# Side-chain swaps in a minibinder against a Flavobacteriaceae sorting domain

A lysine, long and charged at its tip, stands among valines and isoleucines on the strands of this site. The target is a secretion system C-terminal sorting domain-containing protein from Flavobacteriaceae.

Target sequence: MKKGYFFFFTCIICLFFVQNTNAQKASTPIHHQQSIEGLSFYPNPVKSETGYITISSKLNSIKKIDIYNVLGKQLLTLKLKSKELNISNLKKGVYILKITENNVSETRKLIVL

Starting binder, 80 residues: QNDSPKEIDAIIIELIRIMQSENFSESEFIRLLNMIPSSSFRSEMESLVKFLRSKGYSNKQIKKAVAAKIAEWLVDLLDQ

Structure prediction before any mutation:
């Protein structure tokens, strides 16, 4: 059960499931190398009272947003159709923000003050 | 899209990298502590590690506890 899969998974430590989803079947890794062109978000750090951050990219299409705490626990996941991501429920802290657009993912840090 | 000081930013990046590593090593953890400019906070973390070891916690549990404290400290530093 685990022998071939364990080796194959070598998962190495890509503990963040990085290859998830989306379109990424076990095909070539080309999508894993690309970045989301023009991706930006602000403010970062963001003060809690602001309650939201703005995310944009060149394509500016619907994005999947995954947020993890610094310990790696997934706290939320949603599809963002607008530019403003509500972060009012996040406590002060360091977070990992994974953004996926058109099968391309980027991981960034988010700091809530 | 990151307005935090470069030095603090580097500590946060290294913290995240270490927390994502499955093979947490004590040497990487010590290196992270040595990046912290505050000697008093570094000493506090060293004392916390010693305390948690005396209570029988594993290295993985200690890593998580100290990382949470470092993250809190960094956020408090940025929020002044």
């Amino acid at each position: 059960m685990k022998k071939g899969y364990f080796f194959f998974f070598t998962c190495i430590i890509c503990l963040f499931f990085v290859q998830n989803t989306n379109a990424q079947k076990a095909s070539t890794p080309i999508h894993h190398q690309q970045s989301i062109e023009g991706l930006s978000f602000y403010p970062n750090p963001v003060k809690s009272e602001t309650g939201y951050i703005t995310i944009s990219s060149k394509l500016n299409s619907i994005k999947k947003i995954d947020i993890y705490n610094v310990l790696g626990k997934q706290l939320l996941t949603l599809k963002l159709k607008s530019k403003e991501l509500n972060i009012s429920n996040l406590k002060k802290g360091v977070y990992i923000l994974k953004i996926t657009e058109n099968n391309v993912s980027e991981t960034r840090k988010l700091i809530v003050l | 899209q990151n307005d935090s000081p470069k030095e603090i930013d580097a500590i946060i990046i290294e913290l995240i990298r270490i927390m994502q590593s499955e093979n947490f090593s004590e040497s990487e953890f010590i290196r992270l502590l040595n990046m912290i400019p505050s000697s008093s906070f570094r000493s506090e973390m060293e004392s916390l590690v010693k305390f948690l070891r005396s209570k029988g916690y594993s290295n993985k549990q200690i890593k998580k506890a100290v990382a949470a404290k470092i993250a809190e400290w960094l956020v408090d530093l940025l929020d002044q």

Every verdict on binding here comes from a prediction of the interface, and the structures too are computed rather than measured.

The binder's helix 1 lies against that lysine, Lys109, and its nonpolar neighbours. Helix 4 reaches from target Leu71 to Lys92 and Leu113, while the binder's N-terminus runs beside target Ser40 and Asn44. Each variant is made from the incumbent, the best design so far, and a swap carries forward only if it improves the prediction.

## 1. p.Val75Arg

Binder Val75, on helix 4, rests against target Lys92, Gly93 and Leu113. With arginine there, predicted binding suffers badly. No reliable pose emerges, probably because a long, charged side chain cannot use valine's close-fitting seat.

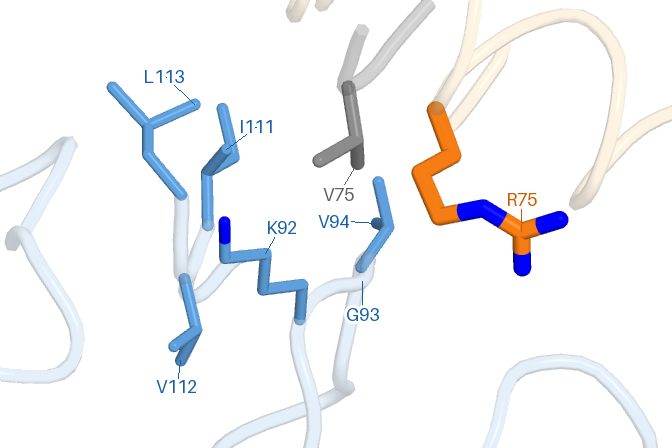
p.Val75Arg near target Lys92, Gly93 and Leu113, with the old side chain gray, the new one orange and target residues blue. These views use one predicted model apiece and draw its polar contacts as dashes; the description keeps to bonds found in a majority of the models.

## 2. p.Glu22Asn

Glu22 lies in a binder loop with no lasting hold on the target. The asparagine variant's predicted binding is stronger than the incumbent's, so it takes over. Asn22 makes no steady contact either, leaving the gain unexplained.

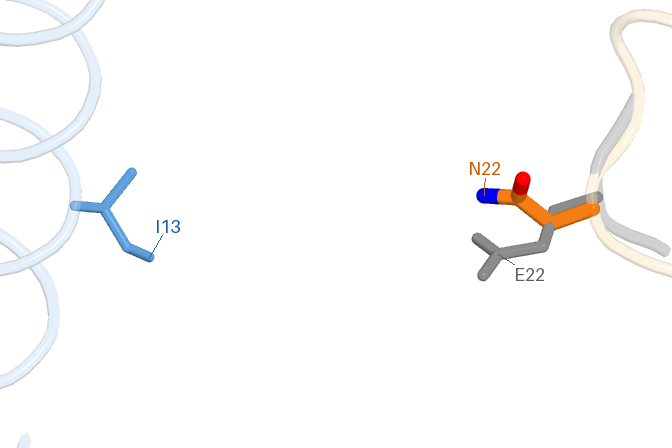
p.Glu22Asn, with the target's Ile13.

## 3. p.Ile12Trp

Binder Ile12, on helix 1, leans on target Lys109 and Ile111. On this prediction, tryptophan would make binding far weaker. The binder cannot be placed with confidence, which suggests the indole is too bulky to lie against these strands.

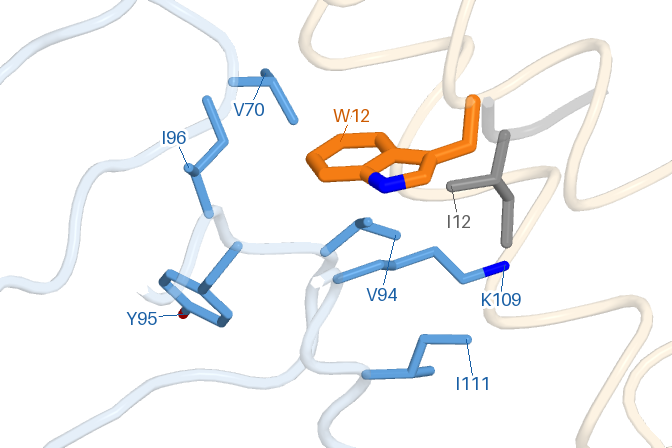
p.Ile12Trp among target Val94, Ile96, Lys109 and Ile111.

## 4. p.Asn2Tyr

Asn2, in the binder's N-terminal loop, only grazes target Asn44 and Lys109. With tyrosine, modelled binding suffers. Tyr2 finds no steady partner, and binder Gln1 loses both its contact with target Ser40 and its hydrogen bond to the Phe41 backbone. The ring may dislodge the terminus.

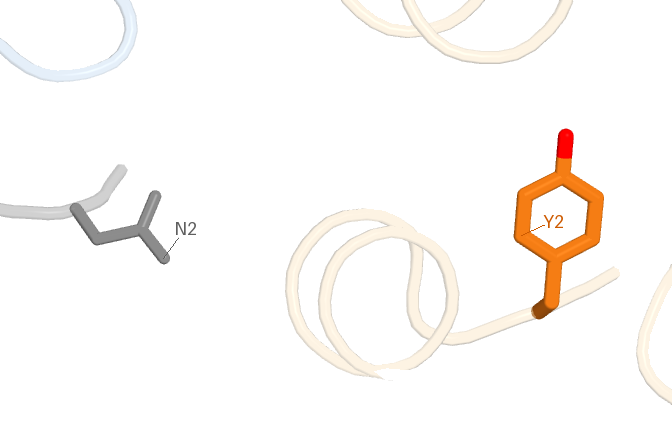
p.Asn2Tyr, with the old binder laid onto the new pose and no target residue close enough to draw.

## 5. p.Ile13Asp

Binder Ile13, on helix 1, lies against target Lys109. The aspartate variant is predicted to bind more strongly and becomes the incumbent. Asp13 forms a salt bridge with Lys109, and binder Ile16 now touches that lysine too. Pairing the charge plausibly outweighs the loss of binder Gln1's hydrogen bond to target Phe41.

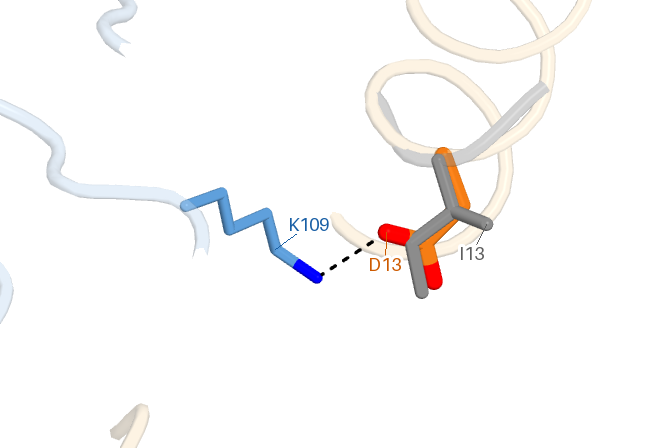
p.Ile13Asp beside target Lys109.

## 6. p.Leu78Val

Binder Leu78, on helix 4, meets target Ile111. By this calculation, valine would make binding much weaker. Val78 touches target Pro45 and Leu113 instead, and binder Lys64 leaves target Leu71. Valine likely lacks the reach for Ile111, and it also favors a helix less than leucine does.

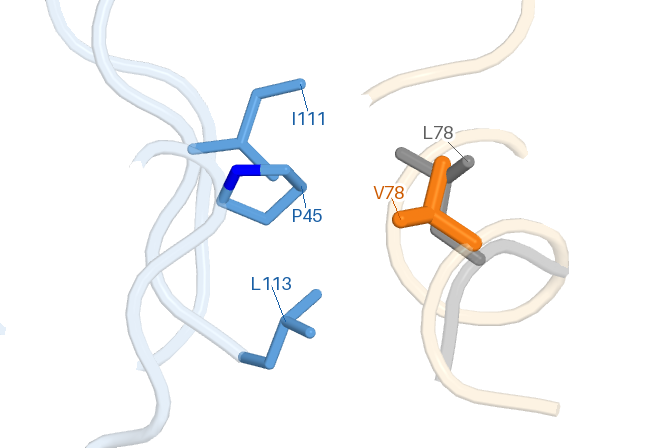
p.Leu78Val with target Pro45, Ile111 and Leu113.

## 7. p.Ser38Asp

Ser38, in a binder loop, has no regular partner on the target. When it becomes aspartate, predicted binding suffers. Asp38 has no partner either, so the contacts offer no explanation.

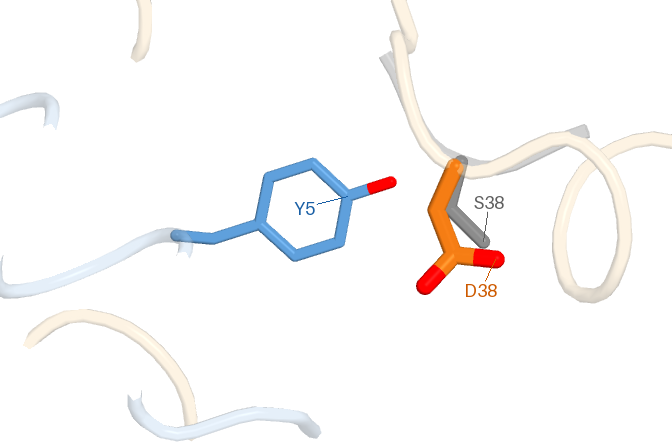
p.Ser38Asp with target Tyr5, the old binder superposed on the new pose.

## 8. p.Gln1Trp

The binder's first residue, Gln1, sits against target Ser40 and Phe41. The tryptophan variant's computed binding is weaker than the incumbent's. Trp1 holds no steady contact, and the backbone hydrogen bond between binder Asp3 and target Asn44 disappears. As at position 2, a large ring seems to unsettle the terminus.

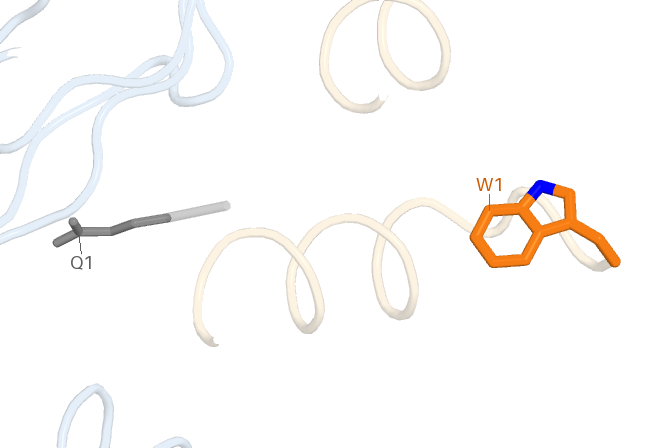
p.Gln1Trp, with the old binder laid onto the new pose and no target residue in range.

## 9. p.Asp3Met

In the same binder loop, Asp3 hydrogen-bonds to target Asn44, backbone to backbone. On this prediction, methionine would leave binding about the same, and the incumbent stays. Met3 has no lasting contact, and binder Lys64 comes off target Leu71, so neither interaction appears essential.

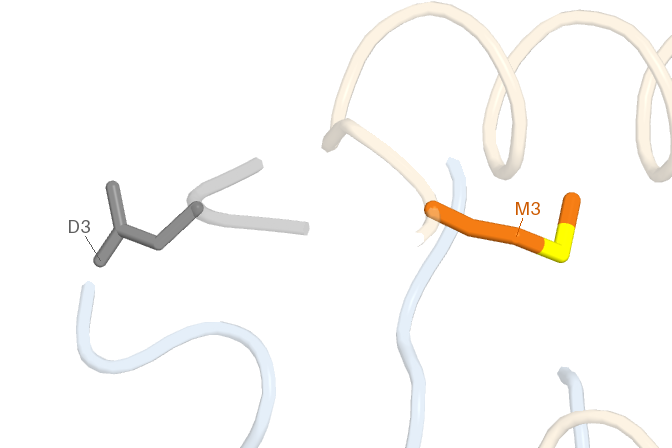
p.Asp3Met, with the old binder superposed on the new pose and no target residue nearby.

## 10. p.Asp76Tyr

Binder Asp76, on helix 4, forms a salt bridge with target Lys92. With tyrosine, predicted binding is essentially unaffected, and aspartate stays. Tyr76 takes no steady hold, and binder Val75 loses touch with Lys92. The bridge may be dispensable because binder Asp79 can pair with the same lysine.

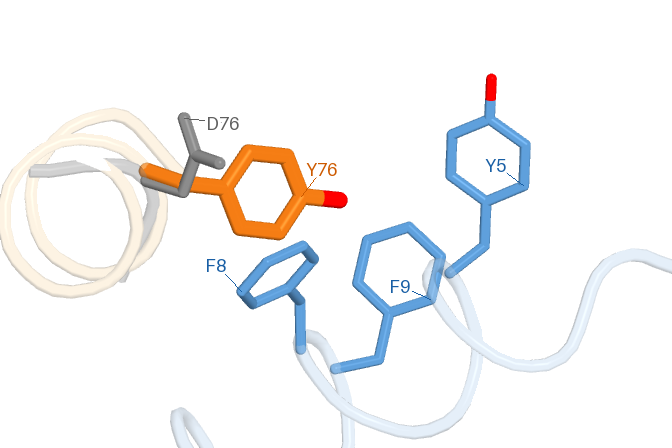
p.Asp76Tyr with target Tyr5, Phe8 and Phe9, the old binder laid onto the new pose.

## 11. p.Asp79Ser

A turn further along, binder Asp79 touches target Leu113 and Lys92, making a salt bridge to the latter. The serine variant is expected to bind more weakly than the incumbent. Ser79 merely brushes both, although binder Leu78 gains contact with Leu113. Losing charge and reach together is the likely cost.

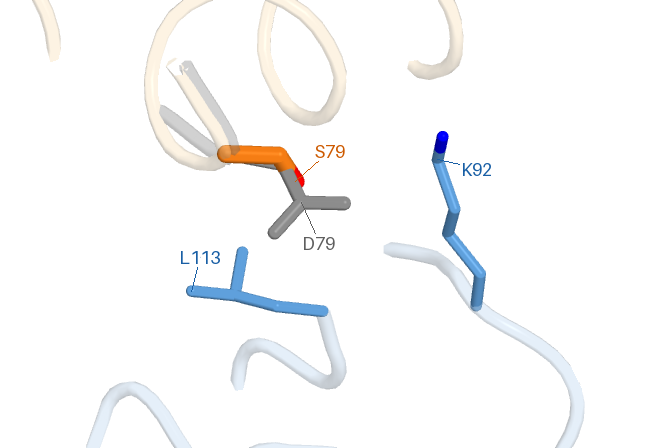
p.Asp79Ser beside target Lys92 and Leu113.

## 12. p.Ala67Val

Binder Ala67, on helix 4, scarcely reaches target Leu71. As modelled, valine would make binding stronger, and this variant becomes the incumbent. Val67 settles against target Val70 and Leu71, which lose their contacts with binder Leu15 and Lys64, respectively. Binder Gln1 also gains a backbone hydrogen bond to target Asn44, and binder Asp13 nestles against target Lys109. Two extra methyl groups probably add just enough bulk to meet this nonpolar loop.

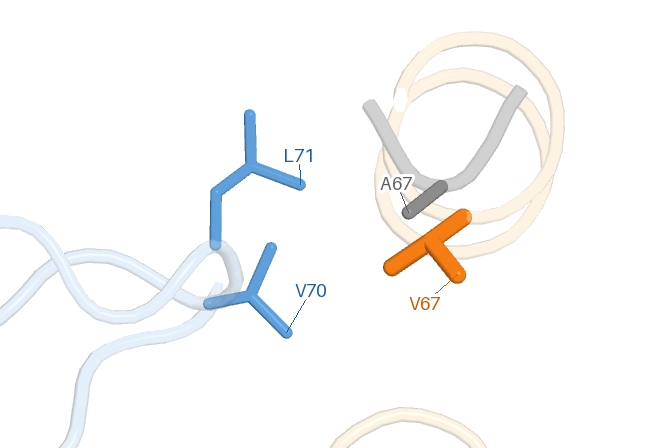
p.Ala67Val with target Val70 and Leu71.

## 13. p.Phe29Ile

Phe29, on the binder's helix 2, makes no sustained contact with the target. With isoleucine, computed binding suffers severely, and no trustworthy pose remains. Interface contacts cannot explain this; the ring may support the binder's own fold.

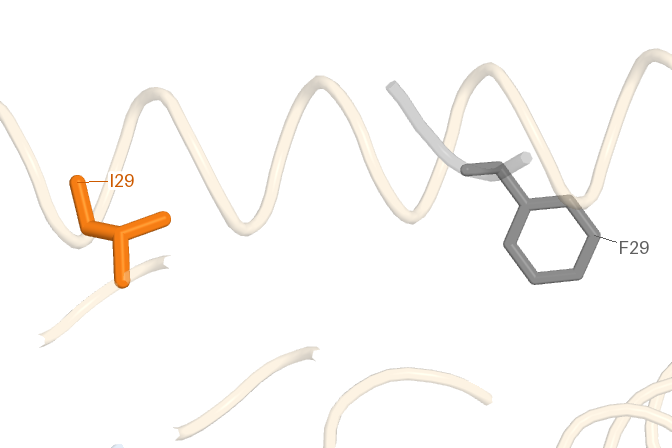
p.Phe29Ile, with the variant laid onto the earlier design's pose and no target residue in range.

## 14. p.Val67Met

Binder Val67 rests on target Val70 and Leu71. The methionine variant's predicted binding is far weaker than the incumbent's. Met67 keeps neither contact. With alanine apparently short and methionine too long or flexible, this spot seems to suit a compact, branched side chain.

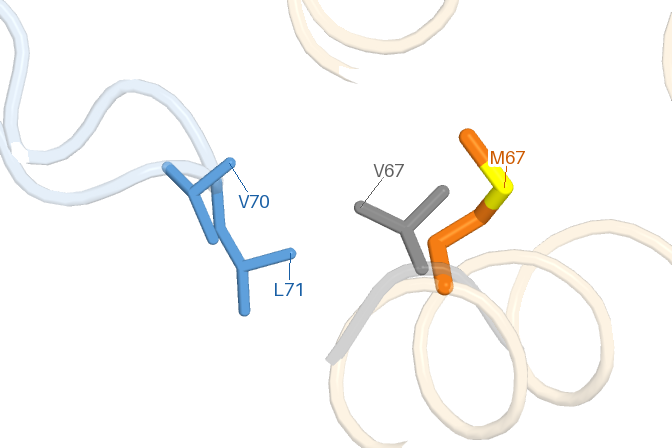
p.Val67Met with target Val70 and Leu71.

## 15. p.Asn22Glu

This swap returns the binder's loop residue Asn22, still without a steady target partner, to glutamate. On this prediction, it would make little difference to binding, so asparagine stays. Glu22 also stays clear of lasting contact. The earlier gain may depend on the surrounding sequence, or may reflect variation between predictions.

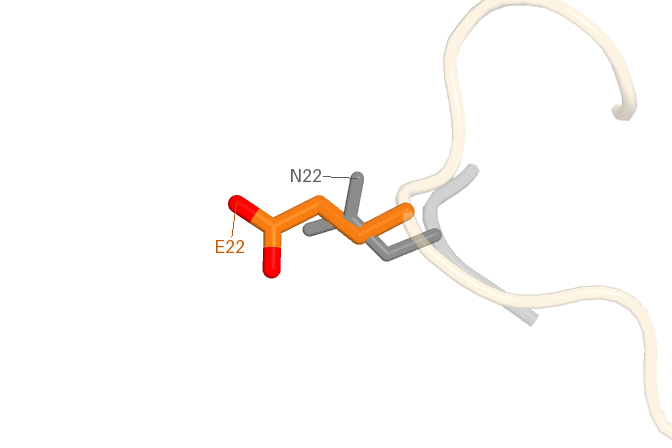
p.Asn22Glu, with no target residue close enough to draw.

## 16. p.Val75Ala

Binder Val75 still sits against target Lys92, Gly93 and Leu113. When it is trimmed to alanine, predicted binding suffers greatly. The complex has no dependable pose. Glycine offers no side chain, so the binder presumably has to fill that space, and one methyl group falls short.

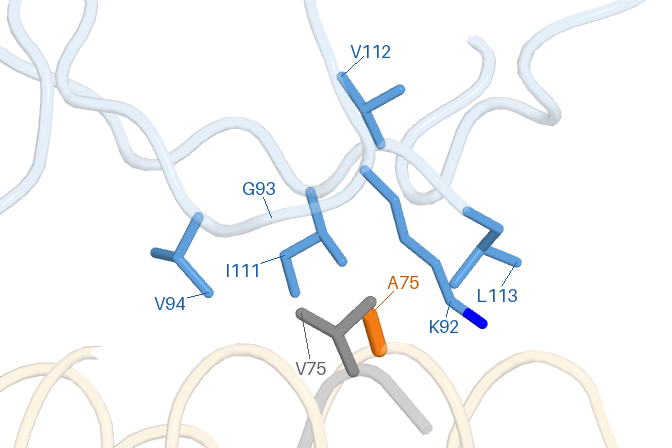
p.Val75Ala near target Lys92, Gly93 and Leu113.

## 17. p.Val75Leu

Here leucine replaces the same binder valine over target Lys92, Gly93 and Leu113. This variant's modelled binding is far weaker than the incumbent's. Again no convincing pose emerges. Leucine is nonpolar and only one carbon larger, so the requirement seems to be valine's particular shape.

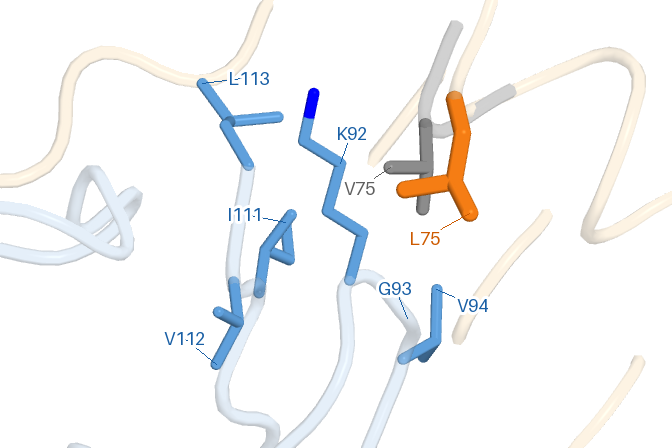
p.Val75Leu near target Lys92, Gly93 and Leu113.

## The final design and what the target wants

The best design is variant 12, carrying p.Ile13Asp/p.Glu22Asn/p.Ala67Val. It is predicted to bind far better than the start, with a confidently modelled interface.

Final sequence: QNDSPKEIDAIIDELIRIMQSNNFSESEFIRLLNMIPSSSFRSEMESLVKFLRSKGYSNKQIKKAVVAKIAEWLVDLLDQ

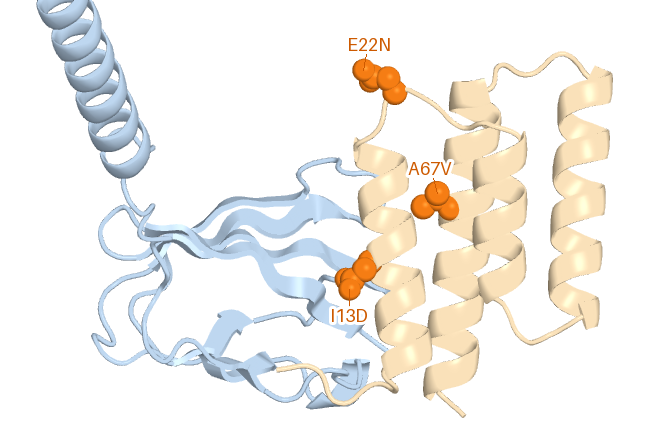
The final complex, target pale blue and binder pale orange, with the side chains of p.Ile13Asp/p.Glu22Asn/p.Ala67Val as orange spheres.

The predictions favor closely sized aliphatic side chains on binder helices 1 and 4: Val75 over target Gly93, Ile12 and Leu78 against target Ile111, and Val67 on target Val70 and Leu71. Around them, they favor acids facing the target's lysines, Asp13 at Lys109 and Asp79 at Lys92, while binder Asp76 and Asp3 appear more replaceable. Binder Asp9, Ile16 and Met19 also contact the target but are never varied.

The predictions argue against resizing binder Val75, shortening Leu78, or placing tryptophan at 12, methionine at 67 or aromatic rings at 1 and 2. They also favor keeping binder Phe29 and Ser38, although neither steadily touches the target.